Engineer: The target is a phage head-tail joining protein from Paracoccaceae: MGLREIATRLIGTHGRAVTVQREPPGTPDGYGGVNPGTWTDYPATAATTLFDEELAAIAGGLMEAGDLRLCVAAEGLAITPEVGDRVVAEGETYRVIRVTTHGTDGSAAYYELQVRRDPVA

The starting nanobody, numbered sequentially along its chain, is: QVQLVESGGGLVQAGGSLRLSCTASGRIPHLFAMAWFRQAPGKEREFLATVGWLRGKKYYMDSVKGRFTISRDKGKNTVYLQMDSLKPEDTAVYYCTALIYDLRFEEYWGQGTQVTVSS

Computed backbone of the complex, before any changes:
């Protein structure tokens, strides 16, 4: 008995605020071309697989982050995360490398995101 | 391998009080949160309250706020639901739940404990 509402509700209630960002496809400009998309912010709530002290050390630069796993509540998130999306958490921007949907009966309870810290451009 | 065991249910007259307990046992790597639900006969399961395990933040549905109090004892992996000013409409099976992380989040449910509030 997997209950999507339970996991998504509890992650959403007790997790940390994050922002999922997506660059939408360009839109037609009416002249045969395409306007580039603008990154759109989607508020979300996530729990990490790390202890709080480990996450704080990564965010403060005291420990190098490899790939992280963020568990993002599905309820309240307006999009389904995809590879290529960004997540902003604790002031740091991450790229989504992999998405695994967890849920039952075709409904998502949360998305497990494998994310990687963006290098400085 | 996690088991949740509820206790404290029973028959009580309207206006009375009950305290439910639920203990999580087994291998519990990271207990993230615990919660209480209830299900009355013929109705959908209803979320009531939850408490975060690390910081103890509490959240209540409006229907029980002011009458029900959730609390936890971290050392015993136990969550409580103090139910005051009980009404016949509170008659239901009460379920304890836990969200535990072990390589992924897993949802665990107790078997439930019956609460019956007589007029």
């Amino acid at each position: 008995m997997g209950l999507r509402e339970i996991a998504t509700r509890l992650i959403g209630t007790h997790g940390r605020a994050v922002t999922v960002q997506r660059e939408p496809p360009g839109t037609p400009d009416g002249y045969g071309g395409v306007n580039p998309g603008t990154w759109t912010d989607y508020p979300a709530t996530a729990a990490t697989t790390l202890f709080d002290e480990e996450l704080a050390a990564i965010a403060g630069g005291l420990m190098e982050a490899g790939d992280l796993r963020l568990c993002v509540a599905a309820e309240g998130l307006a999009i389904t995360p995809e590879v290529g999306d960004r997540v902003v958490a604790e002031g740091e921007t991450y790229r989504v490398i992999r998405v695994t949907t967890h849920g039952t009966d075709g409904s998502a309870a949360y998305y497990e995101l494998q994310v990687r810290r963006d290098p400085v451009a | 391998q996690v088991q949740l065991v509820e206790s404290g249910g029973g028959l009580v007259q309207a206006g009375g009080s009950l305290r439910l307990s639920c203990t999580a046992s087994g291998r519990i790597p990271h207990l993230f949160a615990m919660a209480w639900f209830r299900q009355a006969p013929g109705k959908e399961r209803e979320f009531l309250a939850t408490v975060g395990w690390l910081r103890g933040k509490k959240y209540y549905m409006d229907s029980v706020k002011g009458r029900f109090t959730i609390s936890r004892d971290k050392g015993k992996n136990t969550v409580y639901l103090q139910m005051d000013s009980l009404k016949p409409e509170d008659t239901a099976v009460y379920y304890c739940t836990a969200l535990i992380y072990d390589l992924r989040f897993e949802e665990y449910w107790g078997q439930g404990t019956q609460v019956t509030v007589s007029s």

Analyst: Every structure and binding outcome here comes from computation, not from experiment.

Engineer: What happens when the nanobody takes R55->K in CDR2, with F105->L and E107->D in CDR3?

Analyst: Predicted binding is weaker, so the starting design remains the current lead. In that design, R55 forms a salt bridge with target D52, F105 rests against target I11, A47, C71 and Y110, and E107 hydrogen-bonds to the backbone of target L3. The mutant has no reliable pose. Each replacement keeps the charge or hydrophobicity but shortens the side chain, so lost reach is a plausible cause.

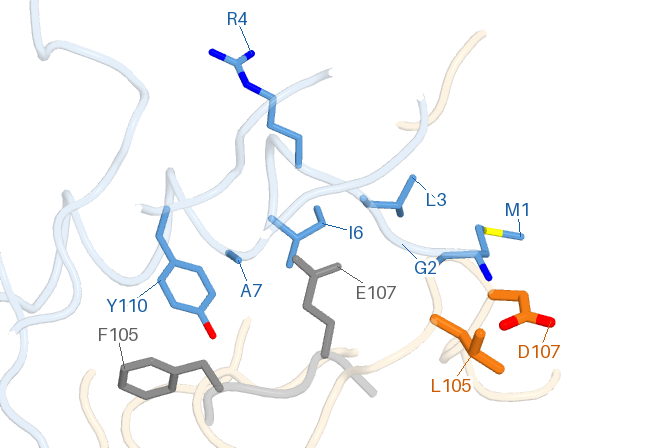
F105->L and E107->D overlaid on the earlier pose near target L3, I6 and Y110, with old side chains gray, new ones orange and target residues blue. Each close-up shows one of several predicted models, with close polar atoms joined by dashes; the discussion ignores those that don't recur across predictions.

Engineer: How about G52->N in CDR2, plus L99->V and E107->L in CDR3?

Analyst: The calculation strongly disfavors that combination and cannot place it with confidence. The current lead's G52 backbone hydrogen-bonds to target H14, and its L99 lies against target A7 and L10. Asparagine may crowd the glycine's position, and valine may fall short of the helix, but their effects can't be separated from that of E107->L.

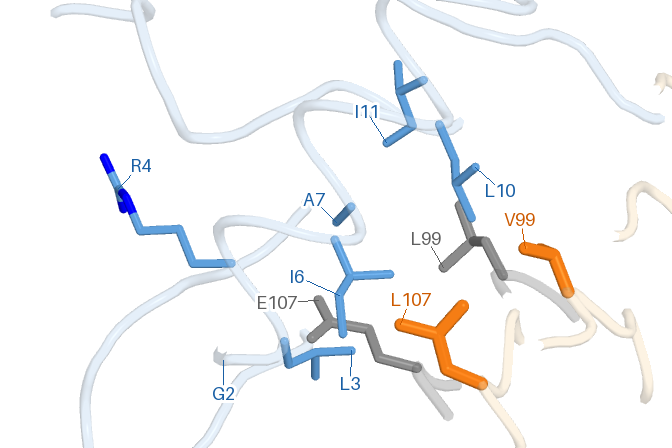
E107->L and L99->V beside target L3, I6, A7 and L10.

Engineer: What does L54->D do by itself in CDR2?

Analyst: It outperforms in silico and becomes the current lead. The leucine only grazes target D52, and the aspartate makes no lasting contact, so the contacts don't explain the gain. Perhaps a polar side chain suits this loop position better than a hydrophobic one with little to cover.

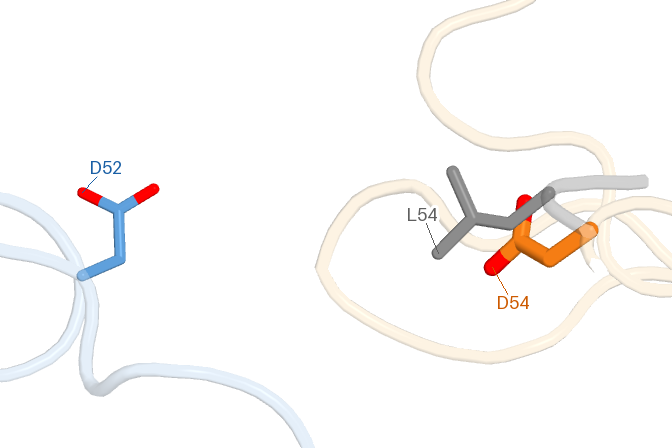
L54->D with target D52.

Engineer: And A33->V in CDR1?

Analyst: The predicted effect is strongly negative, so alanine stays. Both side chains touch target L10 and H14, but contacts change over in CDR3: binder Y101 leaves target T49 and R69 for C71 and E112. I infer that the branched valine is too bulky against the helix and disturbs how the rest of the nanobody sits.

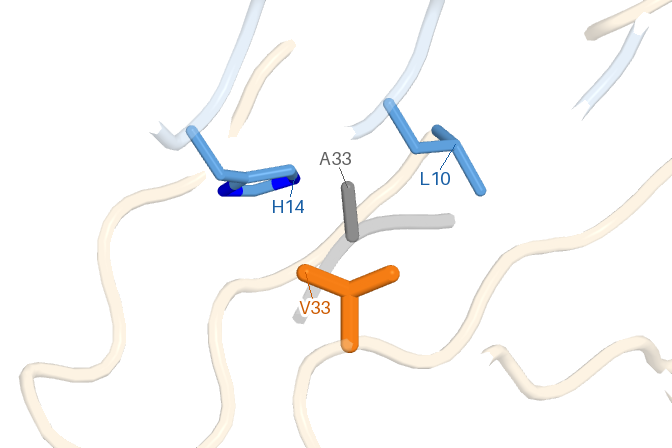
A33->V next to target L10 and H14.

Engineer: What about an aromatic ring in CDR3, with E107->Y?

Analyst: The calculation sees essentially no difference, and the current lead stands. Tyrosine covers target G2, L3 and I6 as glutamate does, but lacks the hydrogen bond to the L3 backbone. Binder Y101 gains contact with target C71, while binder A35 and L99 lose some contact with the helix. Neither the charge nor that hydrogen bond seems indispensable here.

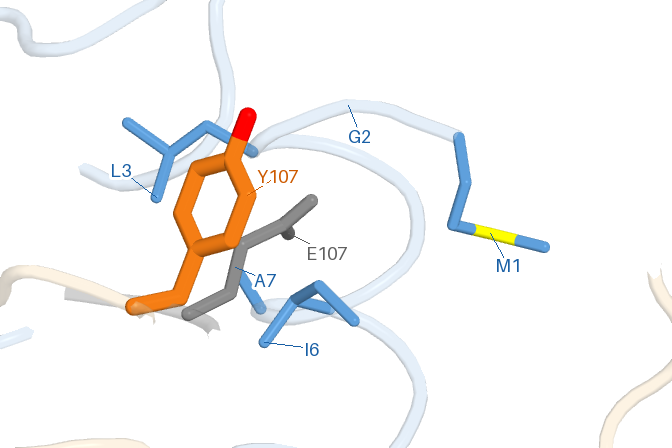
E107->Y near target G2, L3 and I6.

Engineer: Suppose F32->Y in CDR1 comes with Y101->L and E107->L.

Analyst: That mutant underperforms badly in silico. Its Y32 adds a hydrogen bond to the backbone of target H14 but gives up phenylalanine's contact with I11. L101 still touches target T49 without tyrosine's hydrogen bond to R69, and L107 keeps only target I6. The pose shifts, and binder A33, A35 and L99 lose contacts with target L10 or A7. That looser fit along the helix may be the cost, though no single replacement can be blamed.

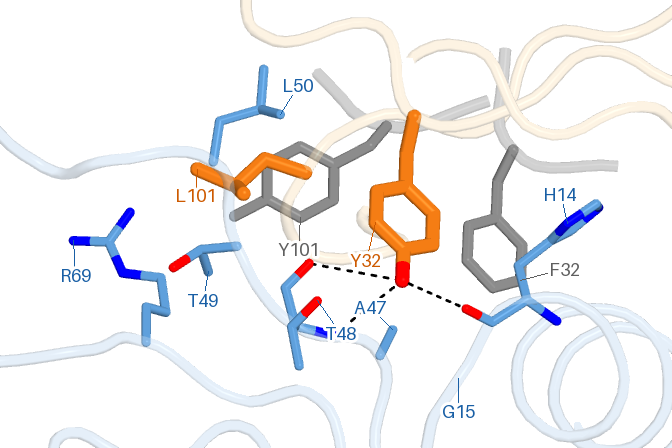
F32->Y and Y101->L with target H14, A47, T49 and R69.

Engineer: How does T50->L in CDR2 fare alongside E107->G?

Analyst: It is expected to reduce affinity sharply, and no dependable pose emerges. The current lead's T50 touches target L10 and hydrogen-bonds to H14. Leucine is larger and has no hydroxyl for that bond, while glycine removes the side chain covering target L3 and I6. Either could contribute.

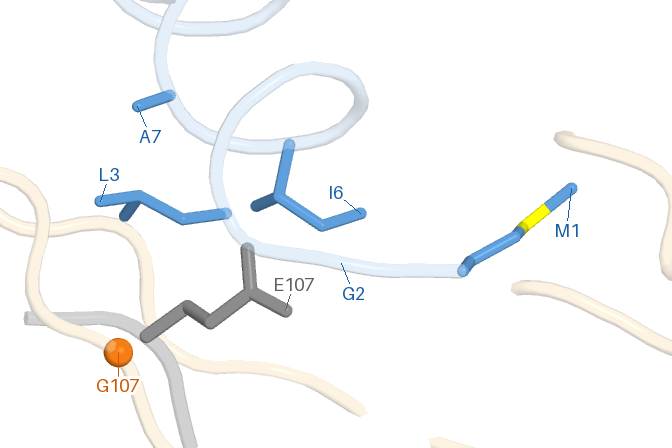
E107->G overlaid on the earlier pose, near target G2, L3 and I6.

Engineer: What if CDR3 takes F105->H and E107->A?

Analyst: Predicted binding is much weaker, again without a trustworthy pose. In the current lead, F105 occupies the largely hydrophobic patch of target I11, A47, C71 and Y110. Histidine keeps a ring but is more polar, which may suit that patch poorly, and alanine offers target L3 and I6 less surface than glutamate does.

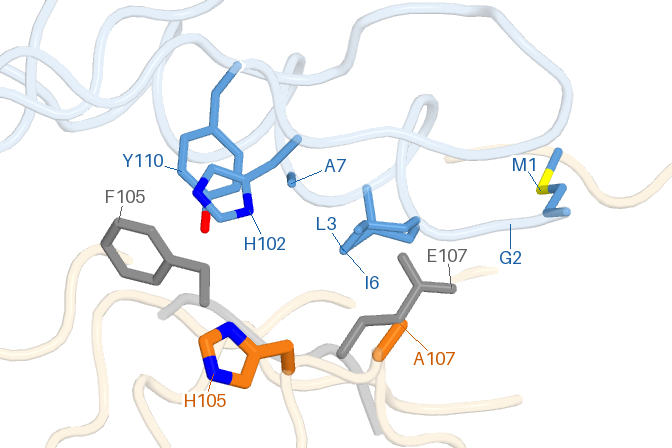
F105->H and E107->A overlaid on the earlier pose, near target L3, I6 and Y110.

Engineer: Back in CDR2, what comes of K57->S with Y59->Q?

Analyst: The calculation favors the pair, which joins D54 in the current lead. Lysine scarcely reaches target H14, whereas serine hydrogen-bonds to it. Glutamine keeps tyrosine's contact with target T13 and adds a hydrogen bond there. Binder A35 loses touch with target L10, but the new bonds to this polar end of the helix probably outweigh that. The credit belongs to the pair.

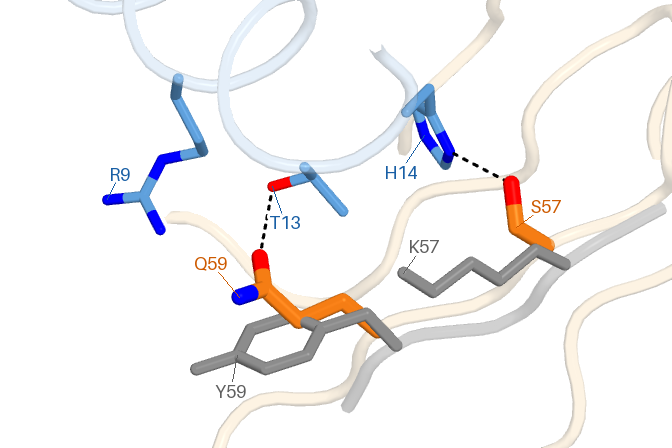
Y59->Q and K57->S beside target T13 and H14.

Engineer: And T50->I, together with R104->N and E107->H in CDR3?

Analyst: These are heavily disfavored by the calculation, which leaves the pose uncertain. Isoleucine is branched like threonine but cannot make its hydrogen bond to target H14. The mutant also replaces the arginine lying against target H102 and the glutamate at target L3 and I6. Like T50->L, it hints that the hydroxyl matters, although neither mutant isolates that position.

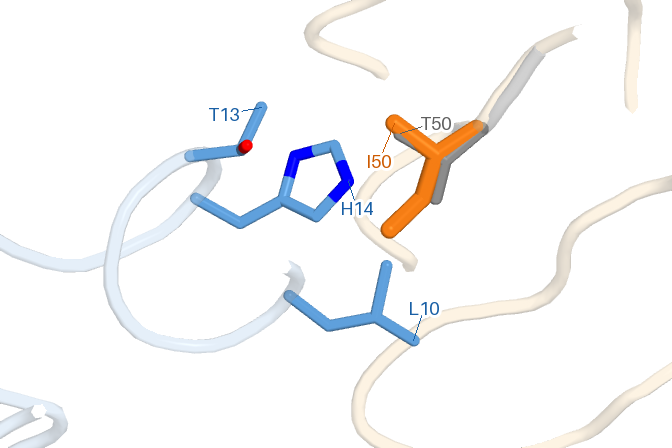
T50->I overlaid on the earlier pose, near target L10, T13 and H14.

Engineer: What is the effect of L103->V alone in CDR3?

Analyst: The predicted effect is neutral, and the valine isn't kept. Leucine only brushes target R69 and E112, and valine only brushes R69. With so little contact, trimming the side chain apparently costs little.

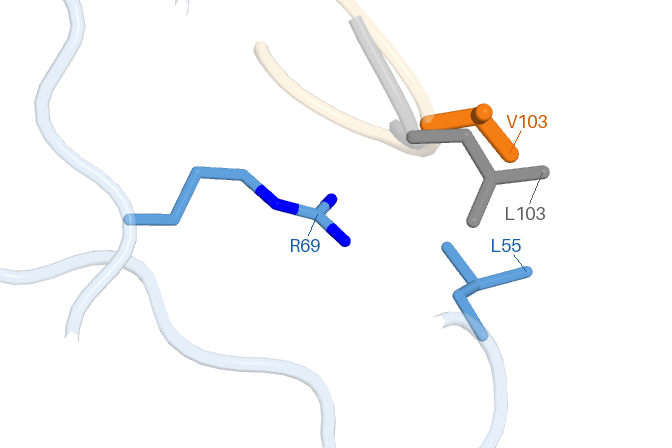
L103->V with target L55 and R69.

Engineer: How does CDR3 respond to L99->Q, Y101->K and L103->E?

Analyst: This mutant is expected to lower affinity greatly, and it has no convincing pose. Glutamine brings a polar group to where L99 meets the hydrophobic target A7 and L10. Lysine puts a positive charge where Y101 hydrogen-bonds to target R69, itself positive. Both are plausible liabilities, and the part played by the new glutamate is unclear.

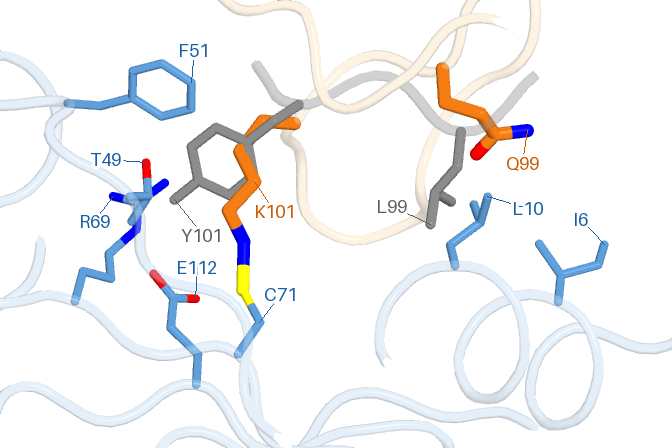
Y101->K and L99->Q near target I6, L10, R69 and E112.

Engineer: What about T50->S, Y101->L and L103->P?

Analyst: Predicted binding is stronger, and all three enter the current lead. Serine loses threonine's contact with target L10 but keeps the hydrogen bond to H14. L101 settles against target C71 and Y110 and bonds to R69 through its backbone. P103 engages target L55 and H102, where leucine made hardly any contact.

Elsewhere in the binder, R104 trades target H102 for a salt bridge with E54, H30 reaches target L55, and L99 picks up target I11 as F105 lets go of it. Proline restricts the backbone and may favor this rearranged CDR3, but that is an inference. Y101->L also appeared in a much poorer mutant, so its value may depend on its companions.

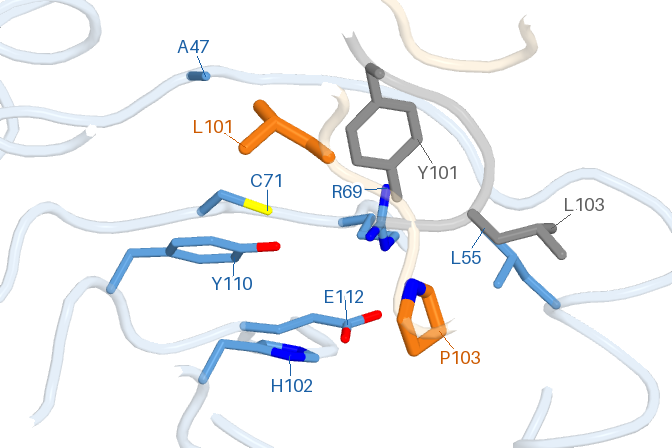
Y101->L and L103->P among target L55, R69, C71, H102 and Y110.

Engineer: From there, what do D102->G and F105->I do in CDR3?

Analyst: The mutant performs about equally in silico, so the current lead is unchanged. G102 makes a backbone hydrogen bond to target R69, which aspartate hardly touches. F105 has no stable contact in the current lead, whereas I105 meets target R69, C71, Y110 and E112. However, binder L101 loses C71 and Y110, so the mutant seems mainly to change which residue covers that patch.

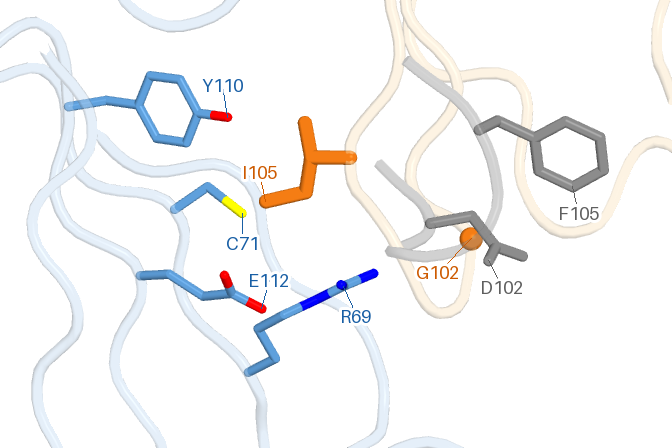
F105->I and D102->G near target R69, C71, Y110 and E112, with the old binder overlaid on the new pose.

Engineer: And if D102->G is paired with E107->L instead?

Analyst: That pairing underperforms in silico. G102 again bonds to target R69, and L107 lies on target L3 and I6, where glutamate now touches only G2. Yet binder H30 loses target L55, L99 loses I11 and L101 loses C71. The local gains may not make up for that loosening elsewhere.

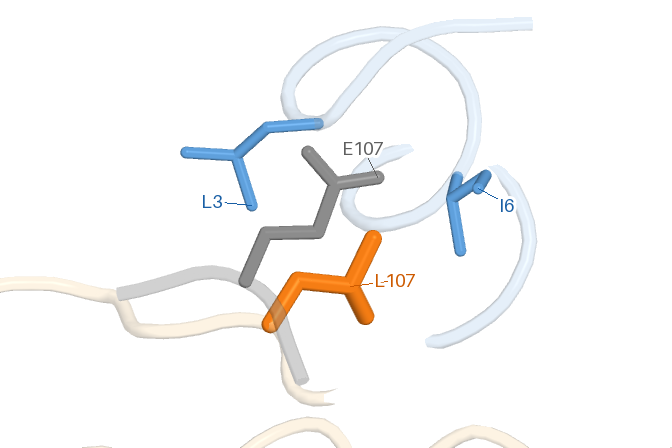
E107->L beside target L3 and I6, with the old binder overlaid on the new pose.

Engineer: How about V51->N in CDR2 with L99->V?

Analyst: The predicted effect is markedly negative. L99 spans target I6, L10 and I11, while the shorter valine reaches only L10, and binder L101 also loses target Y110. Position 51 barely meets target H14 either way. Reduced coverage of the helix is the visible explanation, though asparagine could also unsettle the nanobody's own fold.

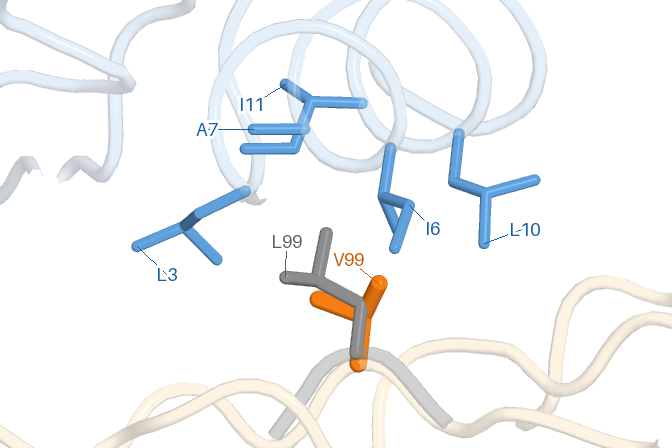
L99->V against target I6, L10 and I11.

Engineer: What happens with S50->T, F105->I and E107->L?

Analyst: The calculation disfavors this mutant. Threonine keeps the hydrogen bond to target H14 and regains L10, I105 covers target C71 and Y110, and L107 meets target L3 and I6. But binder H30, L99 and L101 again lose target L55, I11 and C71, respectively. The same losses accompanied D102->G with E107->L, which casts suspicion on the shared leucine without proving it responsible.

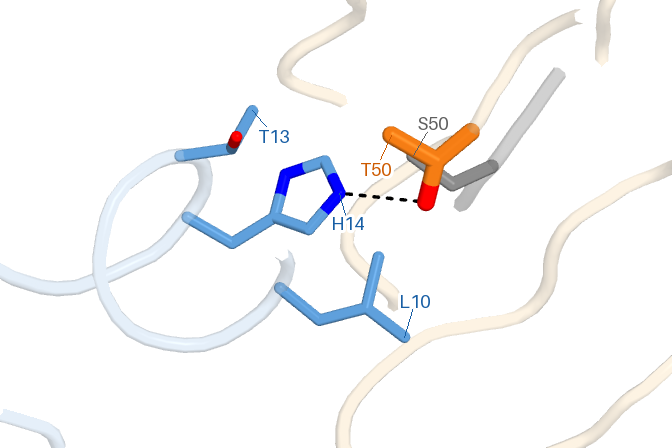
S50->T beside target L10, T13 and H14.

Engineer: Which design comes out best overall?

Analyst: The current lead, carrying T50->S, L54->D, K57->S, Y59->Q, Y101->L and L103->P. Its predicted binding is much stronger than the starting design's, and its modelled interface is moderately confident. Its sequence is: QVQLVESGGGLVQAGGSLRLSCTASGRIPHLFAMAWFRQAPGKEREFLASVGWDRGSKQYMDSVKGRFTISRDKGKNTVYLQMDSLKPEDTAVYYCTALILDPRFEEYWGQGTQVTVSS

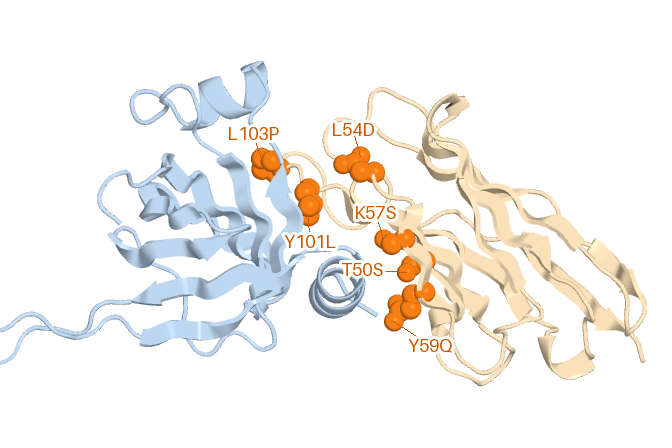
The final complex, with the target pale blue, the binder pale orange and side chains that differ from the start shown as orange spheres.

Engineer: So what does this target want from a binder?

Analyst: The predictions favor hydrophobic coverage of the target's helix face at I6, L10 and I11, using binder L99, F32 and a small A33. At target T13 and H14, they favor hydrogen-bonding partners: serines at binder positions 50 and 57, the G52 backbone and glutamine at 59. Aspartate is preferred to leucine at binder position 54, despite making no lasting contact.

In CDR3, the favored arrangement has L101 on target C71 and Y110, P103 against target L55 and H102, and R104 paired with target E54.

The predictions argue against valine at binder position 33. Less certainly, since these came in combinations, they discourage a shorter or polar residue at 99, a hydrophobic one without a hydroxyl at 50, lysine at 101 and leucine at 107. Added local contacts tend not to help when they displace those already holding the helix and the neighboring strands.